Biochemist: The target is a DUF86 domain-containing protein from Pseudomonadota: MTSLDELRLSDFLQHILDAIERCQRYTSGMDEARFCDDEKTQDAQDAVIRTFEIIGEASNNITKRFPDFAGEHPEIPWRMAIGMRNMLAHGYFTLNLSAIWTTIHRDLPSLHRNLRVLADLIDNQA

The starting nanobody, numbered sequentially, is: QVQLQESGGGLVQPGGSLRLSCAASGDVRDINIAGWYRQAPGHQRELVAVKIEGFEPGYTESVKGRFTISRDNARKMVYLQMNSLKPEDTAVYYCNAEIALGSRNPFDDYDYWGQGTQVTVSS

This is the structural model for those sequences.
């Protein structure tokens, strides 16, 4: 992996980390019932959709451009992360908002922790 | 290449049950997204159920509690269990899947559609 490749990989990882942090801020102070109320919280739902697309697209770029890196790190649920991009495209977001809420609160914290470790490792290799 | 083939459709009375199967054949590593769509005469194709790897299934409102999507990756099968069938469920049902190929990058998924199976609910 070249130094330019490491910078591009680090950028994708940072995009995911930033998007997770935004997603958590957008839902701060809510509970699940409020998040799932289409008439009162559509702005937060739309913002979350945008962060899921960013997370999924950056994860897709990592797996396509750096498949060996993705394969070396099975602790990262790459398929789940890529699937976050697909939720809007397949209409999933309209069918199961409660699952979106669960993803934010069960899955994203561990994804953030694990990706932070990897991003720090790559930055220290420079 | 991969092919999807639906089966299990047919004629059933209101209140009855059917189980649709979708067999993926060919160069299949994993089925990562599975979906069932339906199209009644004179209507647009509509999403019925979707399962994305790592997430709970989603269902259109008219089938919640009656239909269950499931997937068997070892057997390369997708299923739709349809209970408490109603005349408005009459349609051609299509299997859709995003599949990782055994001969390709395991993170690249490719989109496939079956040919459809007819479900008719009438008294």
């Amino acid at each position: 992996m070249t130094s330019l490749d490491e910078l591009r990989l680090s950028d994708f990882l940072q995009h995911i980390l930033d998007a997770i942090e935004r997603c958590q801020r957008y839902t701060s102070g809510m509970d699940e019932a409020r998040f799932c109320d289409d008439e009162k919280t559509q702005d937060a739902q739309d913002a979350v959709i945008r962060t899921f697309e960013i997370i999924g697209e950056a994860s897709n770029n990592i797996t396509k451009r750096f498949p060996d890196f993705a394969g070396e790190h099975p602790e990262i649920p790459w398929r789940m992360a890529i699937g976050m991009r697909n939720m809007l495209a397949h209409g999933y977001f309209t069918l199961n908002l409660s699952a979106i809420w669960t993803t934010i609160h069960r899955d994203l914290p561990s994804l953030h922790r694990n990706l932070r470790v990897l991003a720090d490792l790559i930055d220290n290799q420079a | 290449q991969v092919q999807l083939q639906e089966s299990g459709g047919g004629l059933v009375q209101p209140g009855g049950s059917l189980r649709l199967s979708c067999a993926a054949s060919g160069d299949v590593r994993d089925i990562n997204i599975a979906g069932w769509y339906r199209q009644a005469p004179g209507h647009q194709r509509e999403l019925v159920a979707v399962k994305i790897e790592g997430f709970e299934p989603g269902y259109t409102e008219s089938v919640k509690g009656r239909f269950t999507i499931s997937r068997d990756n070892a057997r390369k099968m997708v299923y739709l269990q349809m209970n408490s069938l109603k005349p408005e469920d009459t349609a051609v049902y299509y299997c859709n899947a995003e599949i990782a190929l055994g001969s390709r990058n395991p993170f690249d998924d490719y989109d496939y559609w079956g040919q459809g199976t007819q479900v008719t609910v009438s008294s």

Structural biologist: All structures and binding effects here are computed estimates that only experiments could confirm.

Biochemist: What does Y59F+D109N do to the nanobody?

Structural biologist: It underperforms in silico, so the starting design remains the template. In CDR2, Tyr59 only grazes the target's Leu95, while Asp109 in CDR3 forms a salt bridge with the target's Arg79. Losing that charge may matter, but the variant has no reliable placement, and the two substitutions can't be separated.

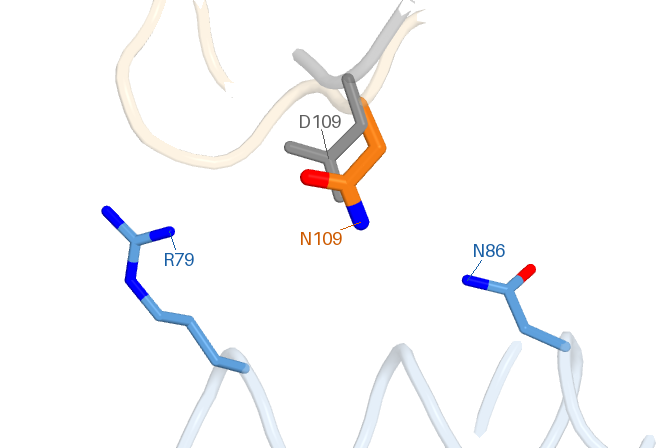
D109N beside Arg79 and Asn86, with the old side chain gray, the new one orange and target residues blue. The close-ups each come from a single predicted structure, whose polar contacts are dashed; only those that persist from model to model count as bonds in the text.

Biochemist: How about N32L+D108E+D109E?

Structural biologist: The predicted effect is negative. In the template, Asn32 in CDR1 and Asp109 both meet the target's Arg79, and Asp108 brushes its Lys64. The acids keep their charge but lengthen, while position 32 turns hydrophobic. The binding mode becomes uncertain, so no single cause stands out.

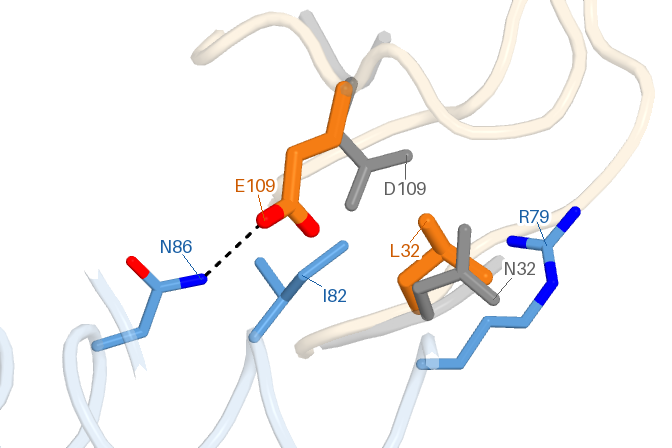
D109E and N32L with the target's Arg79, Ile82 and Asn86.

Biochemist: And E53Q+E56A+N105Y?

Structural biologist: It comes out about level in the prediction, and the template stays. Tyr105 spreads over the target's Thr63, Pro67, Ala70, Gly71 and Trp78, where asparagine makes only glancing contact, but Gln53 loses the glutamate's contact with Arg79. Gain and loss may cancel. Ala56 keeps the hydrogen bond to the target's Tyr92, which uses the binder's backbone.

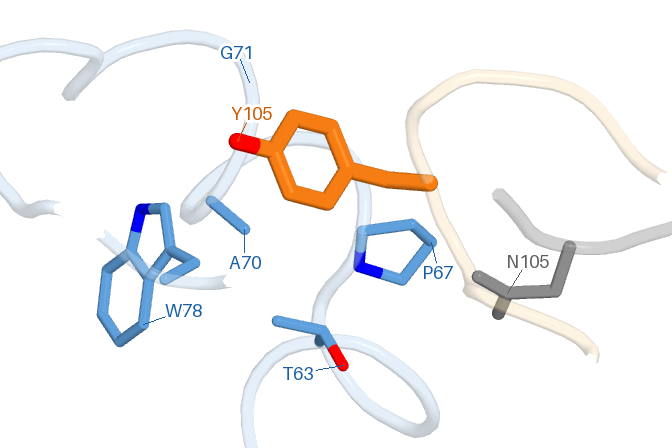
N105Y near the target's Thr63, Pro67, Ala70, Gly71 and Trp78, with the old binder laid onto the new pose.

Biochemist: What happens with D30E+N96H?

Structural biologist: The pair is roughly equivalent by the score and isn't kept. Neither acid at position 30 holds a lasting contact, and the binder's residue 96 merely trades a faint touch on the target's His90 for one on Tyr92.

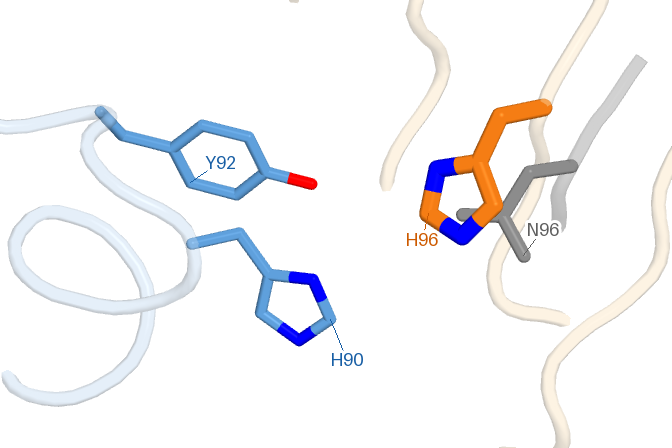
N96H near the target's His90 and Tyr92.

Biochemist: What about I52V alone?

Structural biologist: It is expected to be a weaker binder. Ile52 in CDR2 rests against the target's Met87 and Tyr92. Valine is a carbon shorter and may fill that hydrophobic space less well in this template, though the variant's placement is too uncertain to tell.

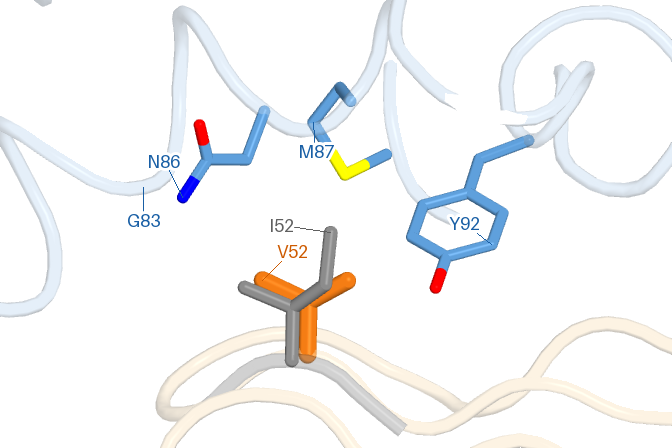
I52V among the target's Gly83, Asn86, Met87 and Tyr92.

Biochemist: How does F55L+D109A fare?

Structural biologist: It comes out behind in the prediction, with no dependable pose. The binder's Phe55 covers a largely hydrophobic helical patch of the target: Met80, Gly83, Met84, Met87 and Thr103. Methionines pack well around aromatic rings, and leucine offers less surface. However, Ala109 also gives up the Arg79 salt bridge, so either could be responsible.

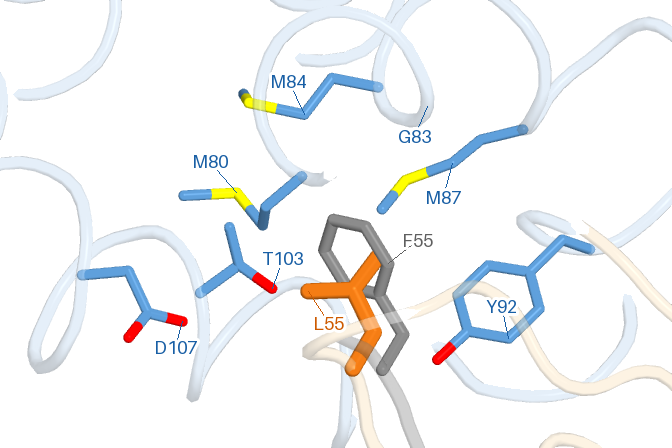
F55L with the target's Met80, Gly83, Met84, Met87 and Thr103.

Biochemist: And I52L+P57L?

Structural biologist: That is inferior by the score. Leucine branches differently from the isoleucine lying against the target's Met87 and Tyr92. Replacing Pro57, whose backbone hydrogen-bonds to the target's Asn96, may also loosen CDR2. Without a trustworthy pose, both explanations are tentative.

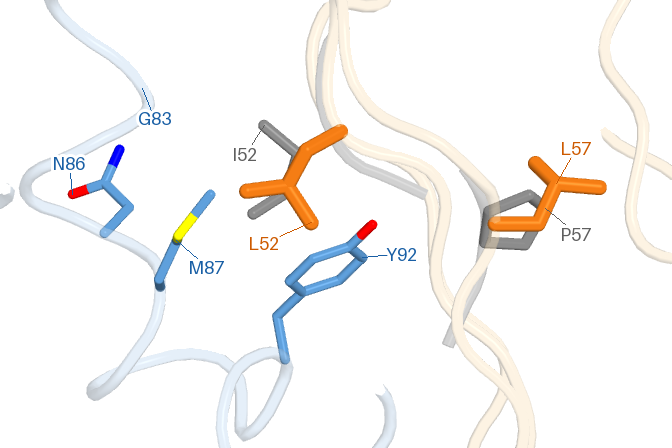
I52L and P57L with the target's Gly83, Asn86, Met87 and Tyr92.

Biochemist: What does F107L do?

Structural biologist: It underperforms in silico. In this template, Phe107 in CDR3 lies against the target's Thr63, Ala70 and Trp78. Leucine may not reproduce the ring's fit in this particular arrangement, and the variant finds no clear placement.

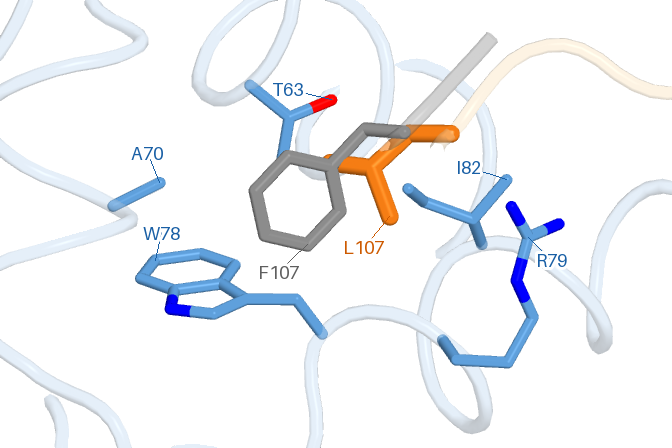
F107L near the target's Thr63, Ala70, Trp78, Arg79 and Ile82.

Biochemist: What about E56F+G58M?

Structural biologist: It is expected to be a much weaker binder. Glu56 bonds to the target's Tyr92 through its backbone, and Gly58 just skims Tyr92, Leu95 and Asn96. The variant's pose is unresolved, but bulky replacements could crowd that surface, or the loop may need glycine's flexibility.

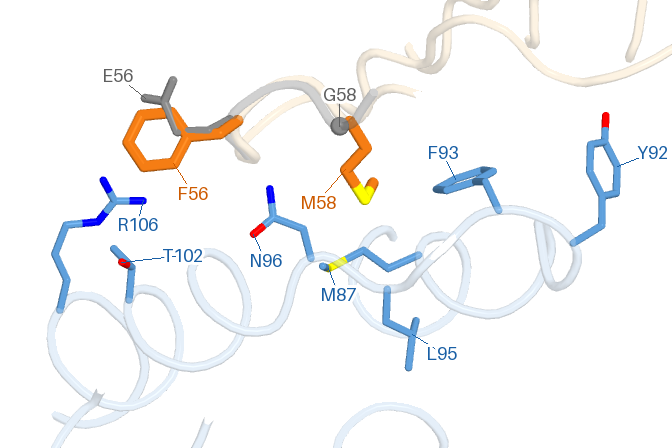
G58M and E56F near the target's Met87, Tyr92, Phe93, Leu95 and Asn96.

Biochemist: How does I33A+E98K+G102P do?

Structural biologist: It outperforms in silico and becomes the template. The binder shifts on the target. Ile33 and Glu98 both give up contact with the target's His90, including the glutamate's hydrogen bond. Ala33 still meets the target's Asn86, Lys98 grazes it, and position 102 still makes no stable contact.

Elsewhere, framework Tyr37 gains a hydrogen bond to His90's backbone, the binder's Asn96 settles against His90, and Glu53 forms a salt bridge with the target's Arg79. The binder's Asn32 contact and the backbone bonds from Pro57 and Pro106 disappear. The new seating may explain the gain, but no one substitution can be credited.

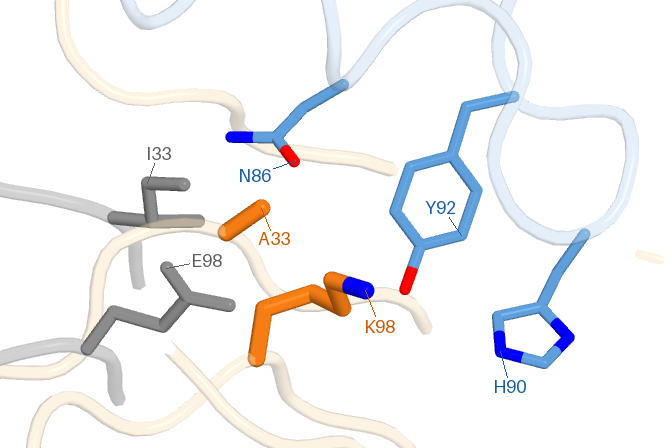
I33A and E98K with the target's Asn86, His90 and Tyr92.

Biochemist: And F107G on that template?

Structural biologist: The predicted effect is positive, and it is carried forward. After the shift, Phe107 sits against the target's Arg79 and Ile82, with its backbone hydrogen-bonded to Arg85. Glycine sheds the packing but keeps that bond, and the binder's Asp109 gains one to the target's Asn86. The ring seems dispensable in this pose, and flexibility may help CDR3 settle.

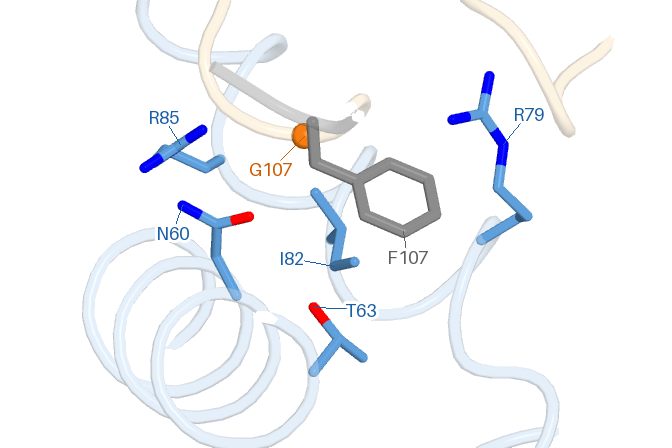
F107G near the target's Asn60, Thr63, Arg79, Ile82 and Arg85.

Biochemist: What comes of G54S+G58L?

Structural biologist: It falls far behind in the prediction, with no convincing pose. Gly54 lightly touches the target's Met80, and Gly58 its Leu95 and Asn96. This is another large drop involving a bulky residue at 58, which suggests little room there, although neither step isolates it.

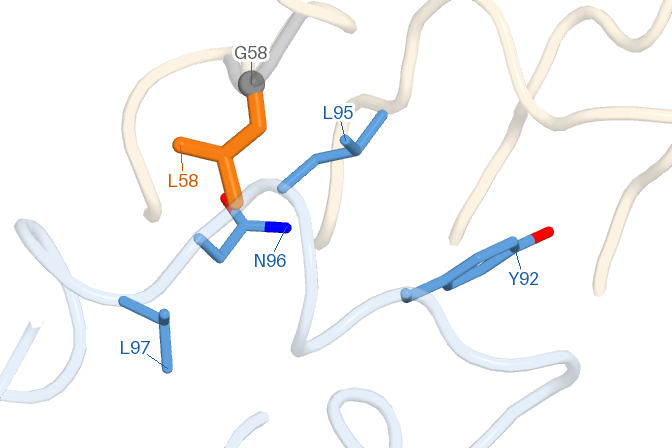
G58L near the target's Tyr92, Leu95, Asn96 and Leu97, with the variant laid onto the earlier design's pose.

Biochemist: What about I52V+G54F?

Structural biologist: It is superior by the score and becomes the template. Phe54 lies against the target's Arg79 and Met80, where glycine offers almost nothing, and an aromatic face suits both arginine and methionine. Val52 keeps the target's Asn86 and Met87 but loses Tyr92, and the binder's Trp113 leaves His90. Since I52V alone underperforms earlier, Phe54 is the likelier contributor, but the pose has changed since then.

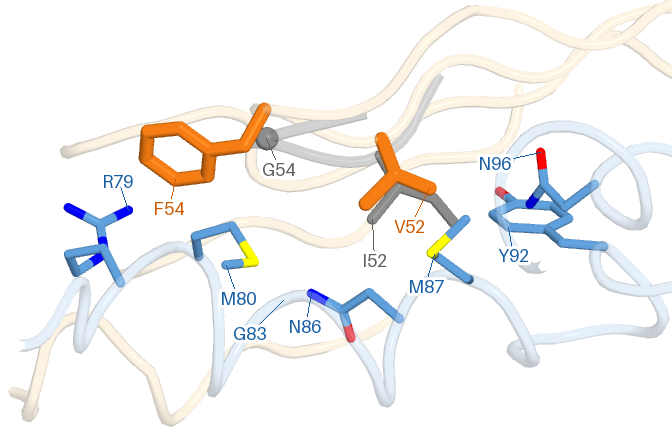
I52V and G54F with the target's Arg79, Met80, Asn86, Met87 and Tyr92.

Biochemist: And D109F?

Structural biologist: It is expected to be a stronger binder, and it is kept. By now Asp109 hydrogen-bonds to the target's Asn86 instead of pairing with Arg79. Phenylalanine trades that bond for packing against Ile82 and Asn86, while the binder's Phe55 loses touch with the target's Gly83. Covering the hydrophobic Ile82 plausibly outweighs those losses in this pose.

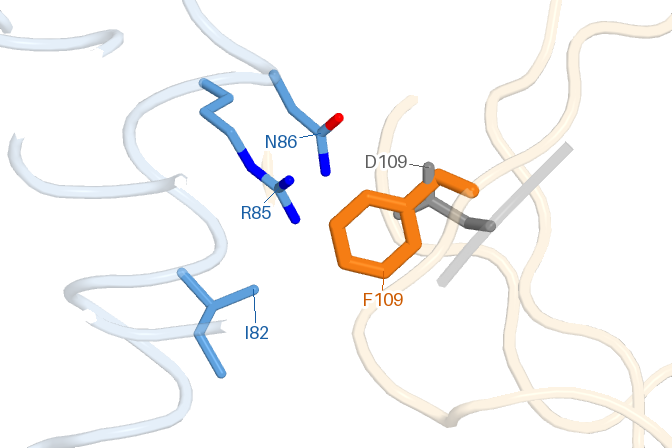
D109F with the target's Ile82, Arg85 and Asn86.

Biochemist: How does V50D+F55I+G107I turn out?

Structural biologist: It underperforms heavily in silico and has no reliable pose. Asp50 puts a charge where valine meets the target's Tyr92 and Leu95. Ile55 removes the ring from the methionine patch, and Ile107 constrains the backbone that bonds to the target's Arg85. Any of these could contribute.

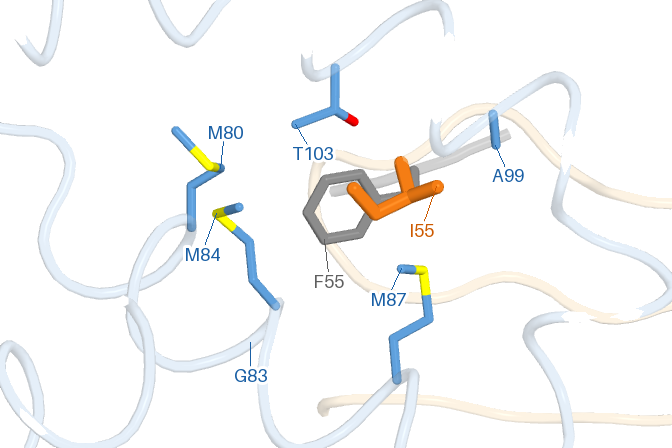
F55I among the target's Met80, Gly83, Met84, Met87, Ala99 and Thr103.

Biochemist: Which design is best overall?

Structural biologist: The one carrying I33A+I52V+G54F+E98K+G102P+F107G+D109F. It comes out far ahead of the start in the prediction, with a confidently modelled interface: QVQLQESGGGLVQPGGSLRLSCAASGDVRDINAAGWYRQAPGHQRELVAVKVEFFEPGYTESVKGRFTISRDNARKMVYLQMNSLKPEDTAVYYCNAKIALPSRNPGDFYDYWGQGTQVTVSS

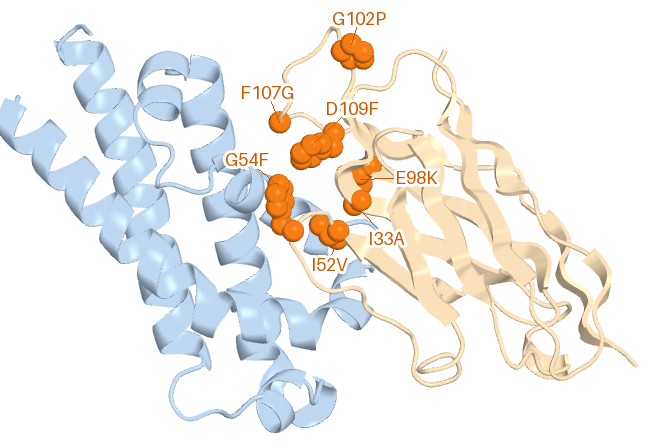
The whole final complex, with the target pale blue, the binder pale orange and side chains that differ from the start as orange spheres.

Biochemist: So what does this target want from a binder?

Structural biologist: The predictions favor hydrophobic cover for its helical face. Aromatic rings suit binder positions 54, against Arg79 and Met80; 55, against Met80, Met84, Met87 and Thr103; and 109, against Ile82 and Asn86. The binder's aliphatic Leu47 and Val50 meet Tyr92 and Leu95, while Val52 meets Asn86 and Met87.

Polar partners complete the modelled interface. The binder's Glu53 and Asp108 pair with the target's Arg79 and Lys64, Tyr37 and Asp111 hydrogen-bond to its His90, and the binder's Asn96 bonds to its Tyr92. Glycine at 107 is favored where the backbone reaches the target's Arg85.

The predictions discourage bulk at binder position 58, losing the ring at 55 and adding charge at 50, though each appears only alongside other substitutions. Preferences at 107 and 109 seem to depend on the pose, so they are worth revisiting whenever the binder shifts.